Q: The target is the bacterial CRISPR-associated endoribonuclease Cas2: MRDLILNKYELMWMMVLFDLPVIEKKERKDATEFRKFLLDNGFSMVQYSIYTKLFSGKDACEKYYKMIHDNLPTKGKVDIITITDRQYGNIISYNAGEKRQKKQPEQFLLF

The binder is a nanobody with this starting sequence: DVQLQASGGGSVQAGGSLRLSCVASQNVFRNNAAGWYRQVPGSQRERVALILGDQNYFAGSVEGRFTISRDNAKNSIYLQMNNLKPEDSAVYYCRAYGRRNYWGQGTQVTVSS

In silico complex, binder last:
């Protein structure tokens, strides 16, 4: 295994978003199998129907588009968005329903 | 949630070595990319080393001198820094690329001439 030079790569996040039917038993099984397929291929769940994976660059993403296409469930919608690591870090997240919290020193102390 | 604790920094003379450790409160490193960044006051944080899949990546300025490793049994990643130079002086931060970006608090490395 060779070490690679980090400056030559723009890290990319592939985000897989889906809306799959789960009314019928087969539909629920197919949805579960698609989630497992993504997990087995290095994706992580960030929200119930949003899975992400970090790639070393755009070229590394290419085979994954085809692989996902070839493993789609029979029903539903799957969207794929690919963004840079900088863009991923700039995602704004709100947790609705949480009470206002005091900032914790270790988690929120930034210069 | 997940807390990362970086340690192992200190002062060394040029040519010396240090080993940084980052321990996570949960098993966040097992199936995720993870890495080390460094920051000099007044500059942006720069990526130094990354474990991504089966590959290790390094900034060109540290290639051949630094190695990165992961120990899933200890929920830890490490940065072995050899042949240190004054320009390696910085605060070093560990990062886990999980559901959220998780950062350690940093550990100071100072390399004197």
């Amino acid at each position: 295994m060779r070490d690679l030079i980090l400056n030559k790569y723009e890290l990319m996040w592939m985000m897989v978003l889906f809306d799959l039917p789960v009314i019928e038993k087969k539909e629920r099984k197919d949805a579960t199998e698609f989630r497992k397929f993504l997990l087995d291929n290095g994706f992580s769940m960030v929200q119930y129907s949003i899975y992400t994976k970090l790639f070393s660059g755009k070229d590394a993403c290419e085979k994954y588009y085809k692989m996902i296409h070839d493993n789609l469930p029979t029903k539903g919608k799957v969207d794929i968005i690919t963004i840079t690591d900088r863009q991923y870090g700039n995602i704004i997240s709100y947790n609705a329903g949480e009470k206002r919290q005091k900032k914790q020193p270790e988690q929120f102390l930034l210069f | 949630d997940v807390q990362l604790q970086a340690s192992g920094g200190g002062s060394v003379q040029a040519g010396g070595s240090l080993r940084l450790s980052c321990v996570a409160s949960q098993n966040v490193f097992r199936n995720n990319a993870a890495g080390w960044y460094r920051q000099v006051p007044g500059s942006q944080r720069e990526r130094v080393a990354l474990i991504l899949g089966d590959q290790n990546y390094f900034a060109g300025s540290v290639e051949g001198r630094f190695t990165i490793s992961r120990d899933n049994a200890k929920n830890s990643i490490y940065l072995q820094m050899n042949n240190l130079k004054p320009e390696d002086s910085a605060v070093y931060y560990c990062r886990a690329y999980g559901r959220r970006n998780y950062w350690g608090q940093g550990t100071q490395v100072t390399v004197s001439s």

Where do they meet?

A: Numbering each chain sequentially, without an antibody scheme, binder Asn56 and Phe58 in CDR2 pair their backbone with the target's N-terminal stretch at Leu4 and Leu6. Binder Leu50, Leu52, Tyr57 and Tyr97 cover a hydrophobic surface that includes target Leu6, Leu11, Trp13 and Leu54. In CDR3, Arg95 forms a salt bridge with target Asp85, and Arg99 reaches target Val46. All structures and outcomes here come from computation, not experiment.

Q: How would you characterise the impact of the binder mutation Asp54→Glu on the bound state?

A: It is predicted to be essentially unaltered, so the starting sequence remains the working design. This CDR2 residue only grazes target Met1, and a longer side chain with the same charge does no more.

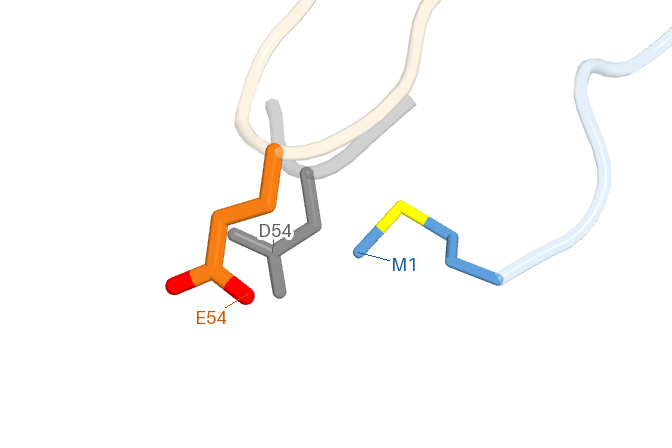
Asp54→Glu beside target Met1, with the old side chain gray, the new one orange and the target blue. Dashes in these pictures mark polar contacts in a single prediction; the text counts only contacts that most of the models share.

Q: What would you expect from Asn56→Glu, Ala59→Val, Gly98→Ser and Asn101→Gln together?

A: Expect roughly unchanged binding, so none is kept. Binder Glu56 retains the backbone hydrogen bond to target Leu4 but brings a like charge near target Asp3. Binder Gln101 and Tyr97 gain contact with target Gly89 and Leu11 respectively, while positions 59 and 98 stay peripheral. The added packing and the repulsion may cancel.

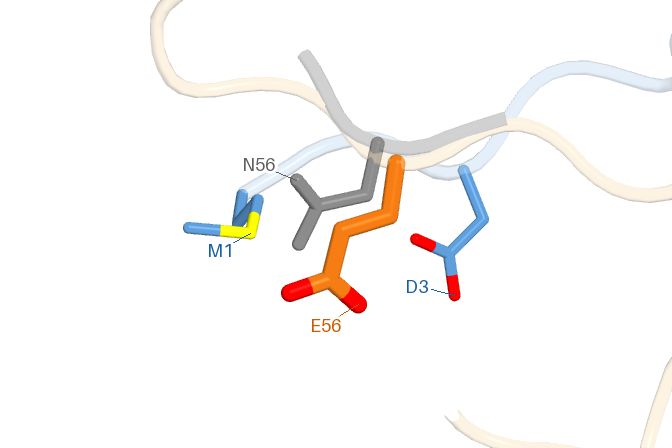
Asn56→Glu with target Met1 and Asp3.

Q: True or false: Ala33→Pro, Gly53→Asp, Phe58→Tyr and Arg95→Lys would boost affinity.

A: True, predicted affinity goes up, and this mutant becomes the working design. Pro33 in CDR1 rests against target Leu54, which alanine hardly reached, and binder Asp53 forms a salt bridge with target Lys53 where glycine had no lasting contact. Binder Tyr58 and Lys95 preserve their predecessors' interactions. Binder Arg47 gains a hydrogen bond to the backbone of target Tyr9 as Tyr57 leaves that residue, and binder Tyr97 reaches target Asp85. The new packing and charge pair are plausible causes, but no mutation is isolated.

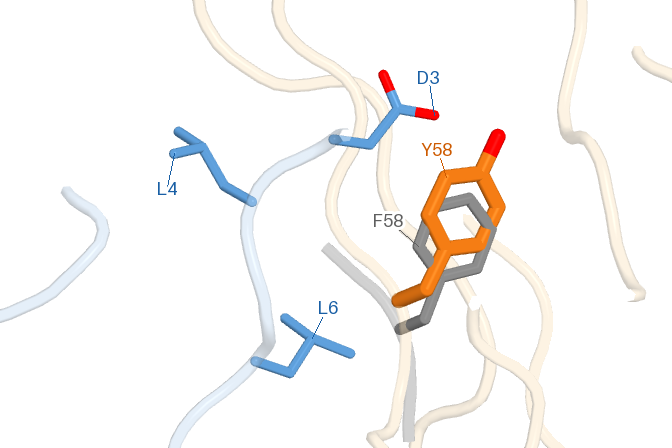
Phe58→Tyr with target Asp3, Leu4 and Leu6.

Q: How do Tyr57→Phe, Tyr58→Lys, Arg99→Gly and Arg100→His affect the bound state?

A: The modelled bound state is destabilised, and the mutant is dropped. Binder Lys58 loses the backbone pairing with target Leu4 and Leu6, and Phe57 trades target Leu4 for Tyr9. In CDR3, Gly99 gives up target Val46, and His100 lacks arginine's hydrogen bond to target Ser93. The binder shifts and finds polar contacts with target Ser44 and Asp85, apparently too little to offset loosening both loops.

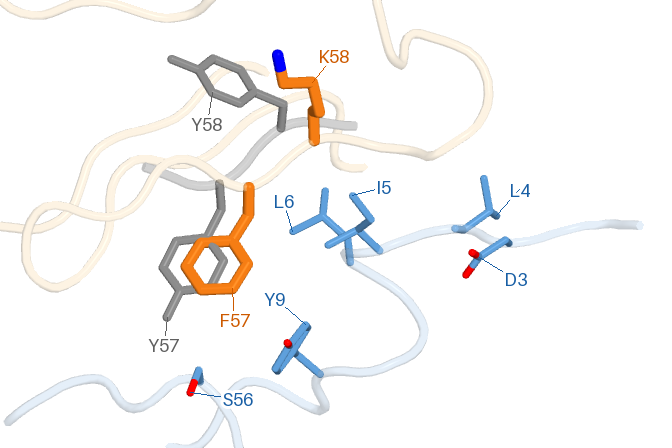
Tyr58→Lys and Tyr57→Phe with target Asp3 through Leu6, Tyr9 and Ser56.

Q: What should I expect with Asn56→Thr, Tyr57→Leu, Tyr58→Arg and Arg99→Phe?

A: Expect weaker binding, likely, so the working design stands. Binder Thr56 and Arg58 both gain polar interactions with target Asp3. However, the smaller Leu57 loses target Ser56, and Phe99 keeps its packing on target Val46 without the former hydrogen bonds. As the pose shifts, binder Arg47 replaces Lys95 at target Asp85. The losses seem to outweigh the gains.

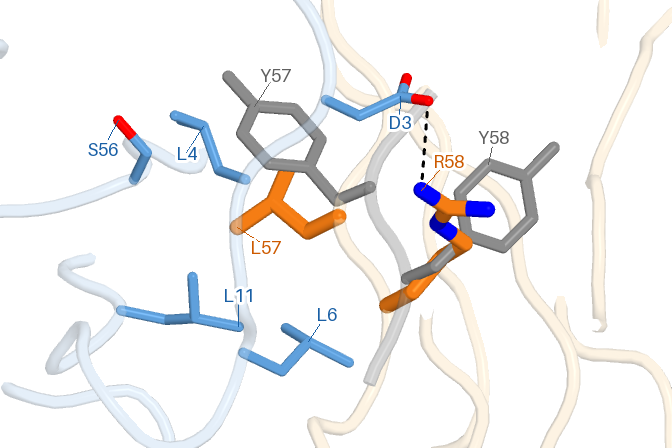
Tyr58→Arg and Tyr57→Leu with target Asp3, Leu4, Leu6, Leu11 and Ser56.

Q: True or false: Asn56→Leu alone would raise affinity.

A: False; computed affinity stays about level, and the mutation is not adopted. Binder position 56 loses its backbone hydrogen bond to target Leu4, and neighbouring Gln55 also comes away from that residue. This edge of CDR2 may contribute little.

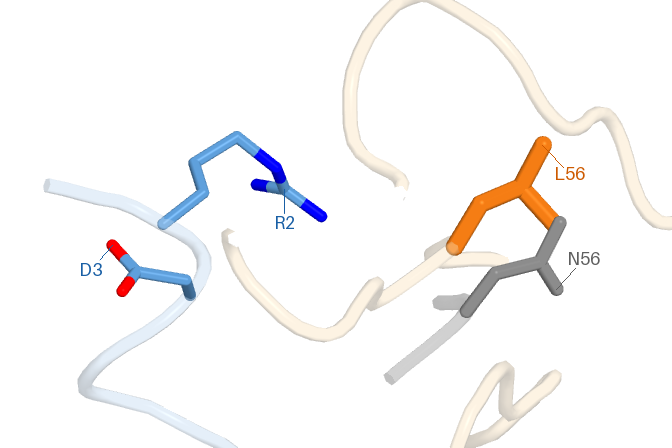
Asn56→Leu with target Arg2 and Asp3.

Q: What happens to the bound state with Asn56→Phe, Tyr57→Trp, Tyr58→Lys and Tyr97→Arg?

A: It is predicted to be destabilised, so these are set aside. The nanobody docks differently, without the CDR2 backbone pairing, and its Trp57 lies on target Leu11. Binder Tyr97 covered target Leu11, Trp13 and Leu54, whereas Arg97 meets target Leu109 and Phe111 near the C-terminus. Those contacts appear to be a poor substitute.

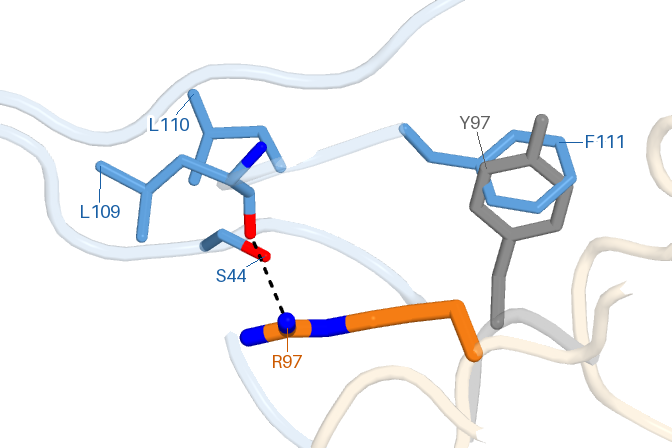
Tyr97→Arg with target Ser44, Leu109, Leu110 and Phe111, the old binder overlaid on the new pose.

Q: What would you expect if Ala59→Met were applied?

A: Expect about the same binding, so alanine stays. Either side chain only brushes target Leu6, and methionine's extra hydrophobic length finds nothing more to pack against.

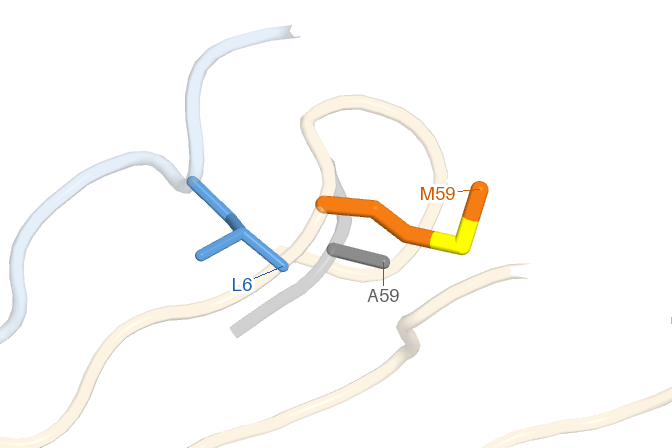
Ala59→Met beside target Leu6.

Q: True or false: Gln55→Trp, Tyr57→Val, Tyr58→Lys and Ala59→Trp would improve affinity.

A: False; predicted affinity falls sharply, and the working design is unchanged. The original residues line the target's N-terminal stretch around Leu4 and Leu6. The mutant cannot be placed reliably, so its contacts are unknown, though removing both tyrosines and flanking those positions with bulky rings could spoil that fit.

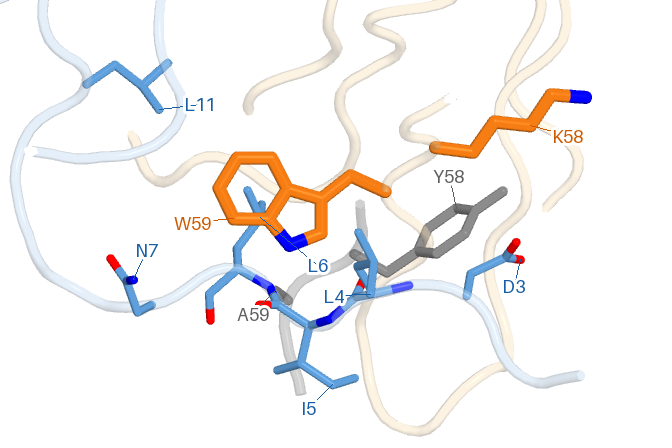
Tyr58→Lys and Ala59→Trp overlaid on the earlier pose, with target Asp3 through Asn7 and Leu11.

Q: How would you characterise the impact of Asn32→Tyr, Tyr57→Asn, Tyr58→Ser and Asn101→Ile?

A: The computed bound state is greatly destabilised, and the mutant is discarded. No trustworthy pose emerges. Small polar residues probably cannot replace the tyrosines' packing along the target's N-terminal stretch, and an isoleucine side chain cannot hydrogen-bond to target Asp85, the partner of binder Asn101. Binder Asn32 had only marginal contact with target Ser44.

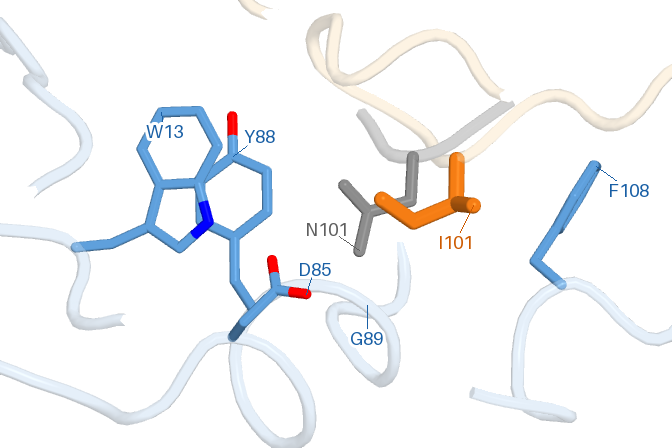
Asn101→Ile with target Trp13, Asp85, Tyr88, Gly89 and Phe108.

Q: What would you expect from Asn101→His?

A: Expect stronger binding, probably, and it joins the working design. Binder His101 keeps the hydrogen bond to target Asp85 and adds packing against target Asp85 and Gly89. A ring that is both polar and broad seems to suit this spot. The pose also shifts, separating binder Arg47 from the backbone of target Tyr9, and binder Gln55 from target Leu4.

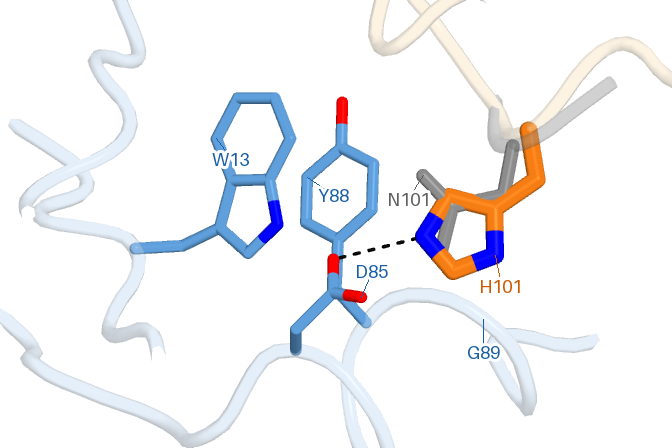
Asn101→His with target Trp13, Asp85, Tyr88 and Gly89.

Q: True or false: Asp54→Gly, Gln55→Arg, Asn56→Leu and Tyr97→Phe would boost affinity.

A: True, modelled affinity rises, and all are carried forward. Binder Leu56 restores the backbone hydrogen bond with target Leu4, and binder Arg47 regains the backbone of target Tyr9. Binder Phe97 keeps all of tyrosine's packing, suggesting the hydroxyl is dispensable. Gly54 has no steady contact and Arg55 only skims target Leu4, so they may act through the binder loop's shape or charge. Asn56→Leu alone was neutral in an earlier background, and the credit remains unassigned.

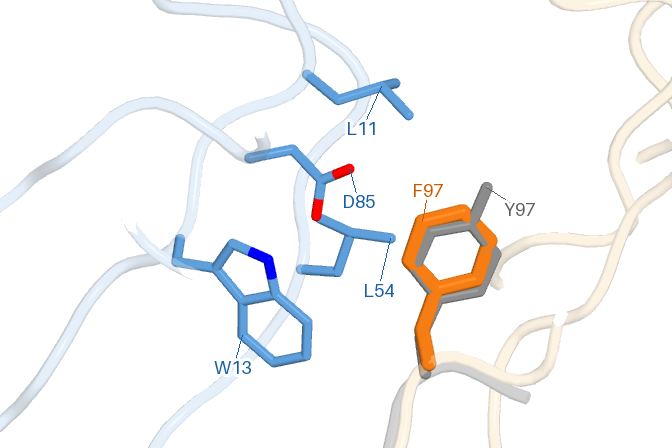
Tyr97→Phe with target Leu11, Trp13, Leu54 and Asp85.

Q: How does Leu50→Phe affect the bound state?

A: It is destabilised in the prediction, so leucine stays. Binder Leu50 contacts target Leu6 and Leu11, but phenylalanine keeps only Leu11, and binder Tyr57 moves from target Leu4 to Tyr9. The larger, rigid ring probably fits less well despite being hydrophobic too.

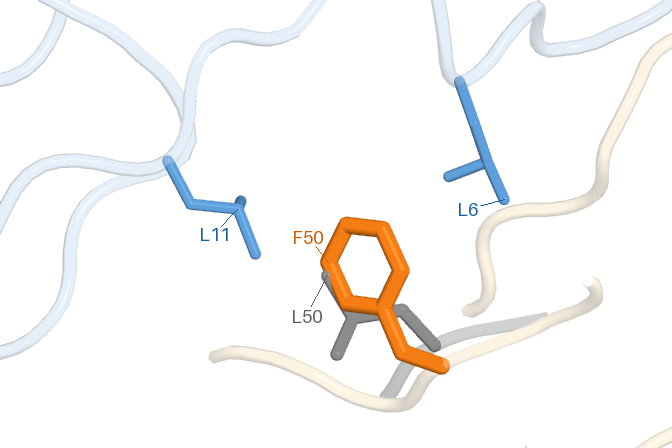
Leu50→Phe with target Leu6 and Leu11.

Q: What should I expect from Leu52→Gln, Asp53→Phe, Tyr58→Met and Arg99→Tyr?

A: Expect much weaker binding, so none is kept. Without a dependable pose, only the old contacts offer clues. Binder Leu52, which sat against target Leu54, Phe55 and Ser56, becomes polar, and the charge that paired with target Lys53 disappears. The residues holding the target's N-terminal stretch and Val46 change too, so the damage may be cumulative.

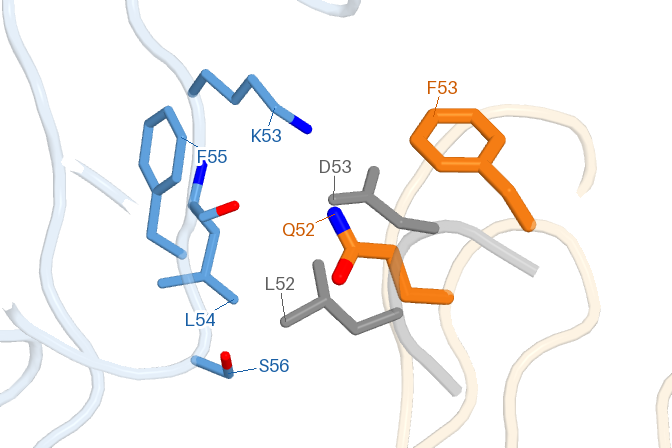
Leu52→Gln and Asp53→Phe overlaid on the earlier pose, with target Lys53, Leu54, Phe55 and Ser56.

Q: True or false: Phe97→Glu would increase affinity.

A: True, predicted affinity goes up, and this becomes the working design. Binder Phe97 touched target Leu11, Trp13, Leu54 and Asp85, while Glu97 keeps only Trp13. The nanobody shifts: its Arg47 forms a salt bridge with target Asp85, Leu50 takes over target Leu54 from Pro33, and Tyr57 takes over target Leu11 from Leu50. Glutamate's own contacts do not explain the gain, which may come from this rearrangement.

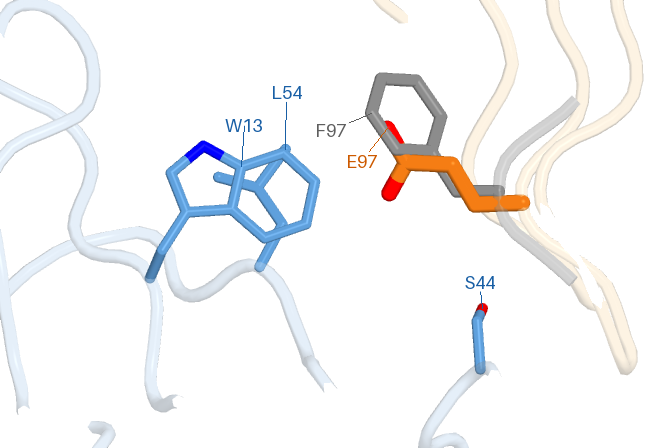
Phe97→Glu with target Trp13, Ser44 and Leu54, the old binder overlaid on the new pose.

Q: How would you characterise the impact of Tyr58→Arg by itself?

A: The modelled bound state is about as stable as before, so tyrosine stays. Binder Tyr58 now rests on target Leu4. Arginine makes a salt bridge with target Asp3 and backbone hydrogen bonds with target Leu4 and Leu6, while its neighbours reach target Met1 and Tyr9. The contacts leave it unclear why these additions bring no benefit.

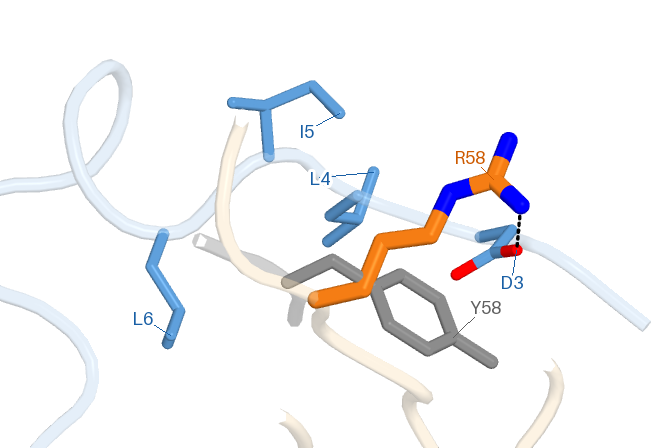
Tyr58→Arg with target Asp3, Leu4, Ile5 and Leu6.

Q: What would you expect from His101→Asn?

A: Expect far weaker binding, so histidine is retained. In the current pose, binder His101 lies against target Trp13 and Val46. Asparagine only grazes target Ser44, Val46 and Tyr88, the binder shifts, and its Glu97 loses target Trp13 too. This single mutation suggests that the ring helps seat CDR3.

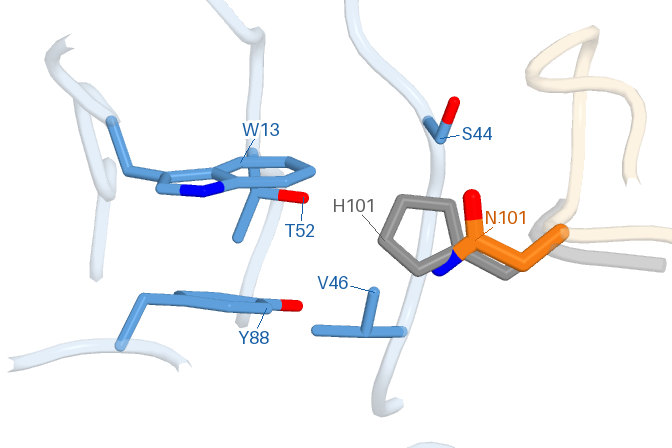
His101→Asn with target Trp13, Ser44, Val46, Thr52 and Tyr88.

Q: True or false: Leu56→Val, Tyr57→His, Glu97→His and Gly98→Asn would boost affinity.

A: False; computed affinity drops steeply, and the working design stands. The mutant has no convincing placement. Binder Tyr57 covered target Ile5 and Leu11, Glu97 met target Trp13, and Gly98 hydrogen-bonded through its backbone to target Ser44, while Leu56 was marginal. A more polar ring at 57 or lost flexibility at 98 could hurt, but the effects cannot be separated.

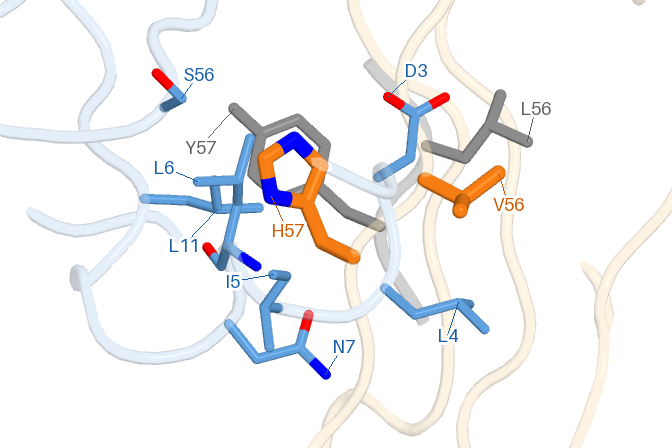
Tyr57→His and Leu56→Val with target Asp3 through Asn7, Leu11 and Ser56.

Q: What do Arg55→Tyr, Tyr57→Asp, Arg99→Lys and Arg100→Ser do to the bound state?

A: They are predicted to destabilise it severely and are not adopted. The pose is again uncertain. Binder Asp57 would put a charge where a ring covered target Ile5 and Leu11, and replacing Arg99 may disturb its packing on target Leu39 and backbone pairing with target Met45. Binder Arg55 and Arg100 had little or no contact to lose.

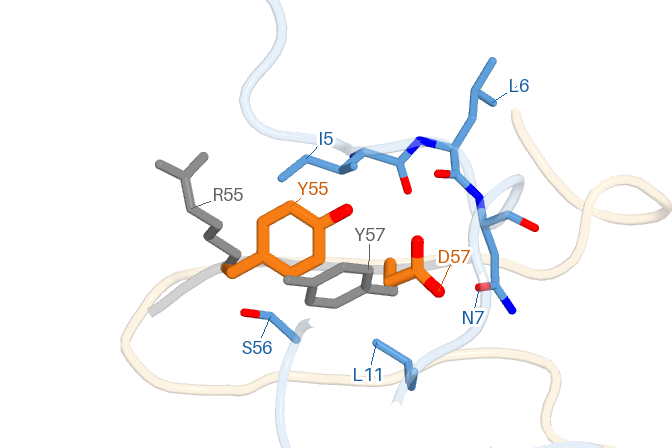
Tyr57→Asp and Arg55→Tyr overlaid on the earlier pose, with target Ile5, Leu6, Asn7, Leu11 and Ser56.

Q: Which design is best overall?

A: It is the working design reached with Phe97→Glu: DVQLQASGGGSVQAGGSLRLSCVASQNVFRNNPAGWYRQVPGSQRERVALILDGRLYYAGSVEGRFTISRDNAKNSIYLQMNNLKPEDSAVYYCKAEGRRHYWGQGTQVTVSS

Relative to the start, it carries Ala33→Pro, Gly53→Asp, Asp54→Gly, Gln55→Arg, Asn56→Leu, Phe58→Tyr, Arg95→Lys, Tyr97→Glu and Asn101→His. It is predicted to bind far better, with a confidently modelled interface.

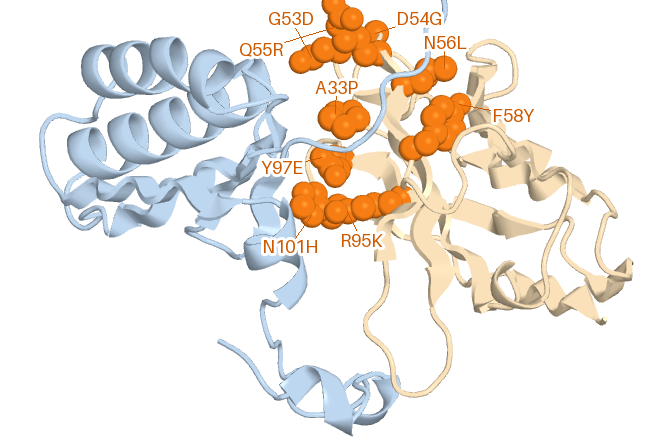
The final complex, with the target pale blue, the binder pale orange and side chains that differ from the start as orange spheres.

Q: So what does this target want from a binder?

A: The predictions favour hydrophobic cover from CDR2: Leu50 and Leu52 around target Leu54, Tyr57 on target Ile5 and Leu11, and Tyr58 on target Leu4, although arginine also serves at 58. In CDR3, single mutations best support His101 against target Trp13 and Val46, and Glu97 beside that tryptophan. Binder Gly98 and Arg99 add backbone hydrogen bonds to target Ser44 and Met45, while framework Arg47 and Glu63 complement the charges of target Asp85 and Arg2.

The predictions disfavour phenylalanine at binder position 50 and a return to asparagine at 101. Every mutant replacing Tyr57 or Arg99 also fares worse, though always alongside other mutations, so both are safer kept. The single substitutions at peripheral binder positions 54, 56 and 59 make little predicted difference.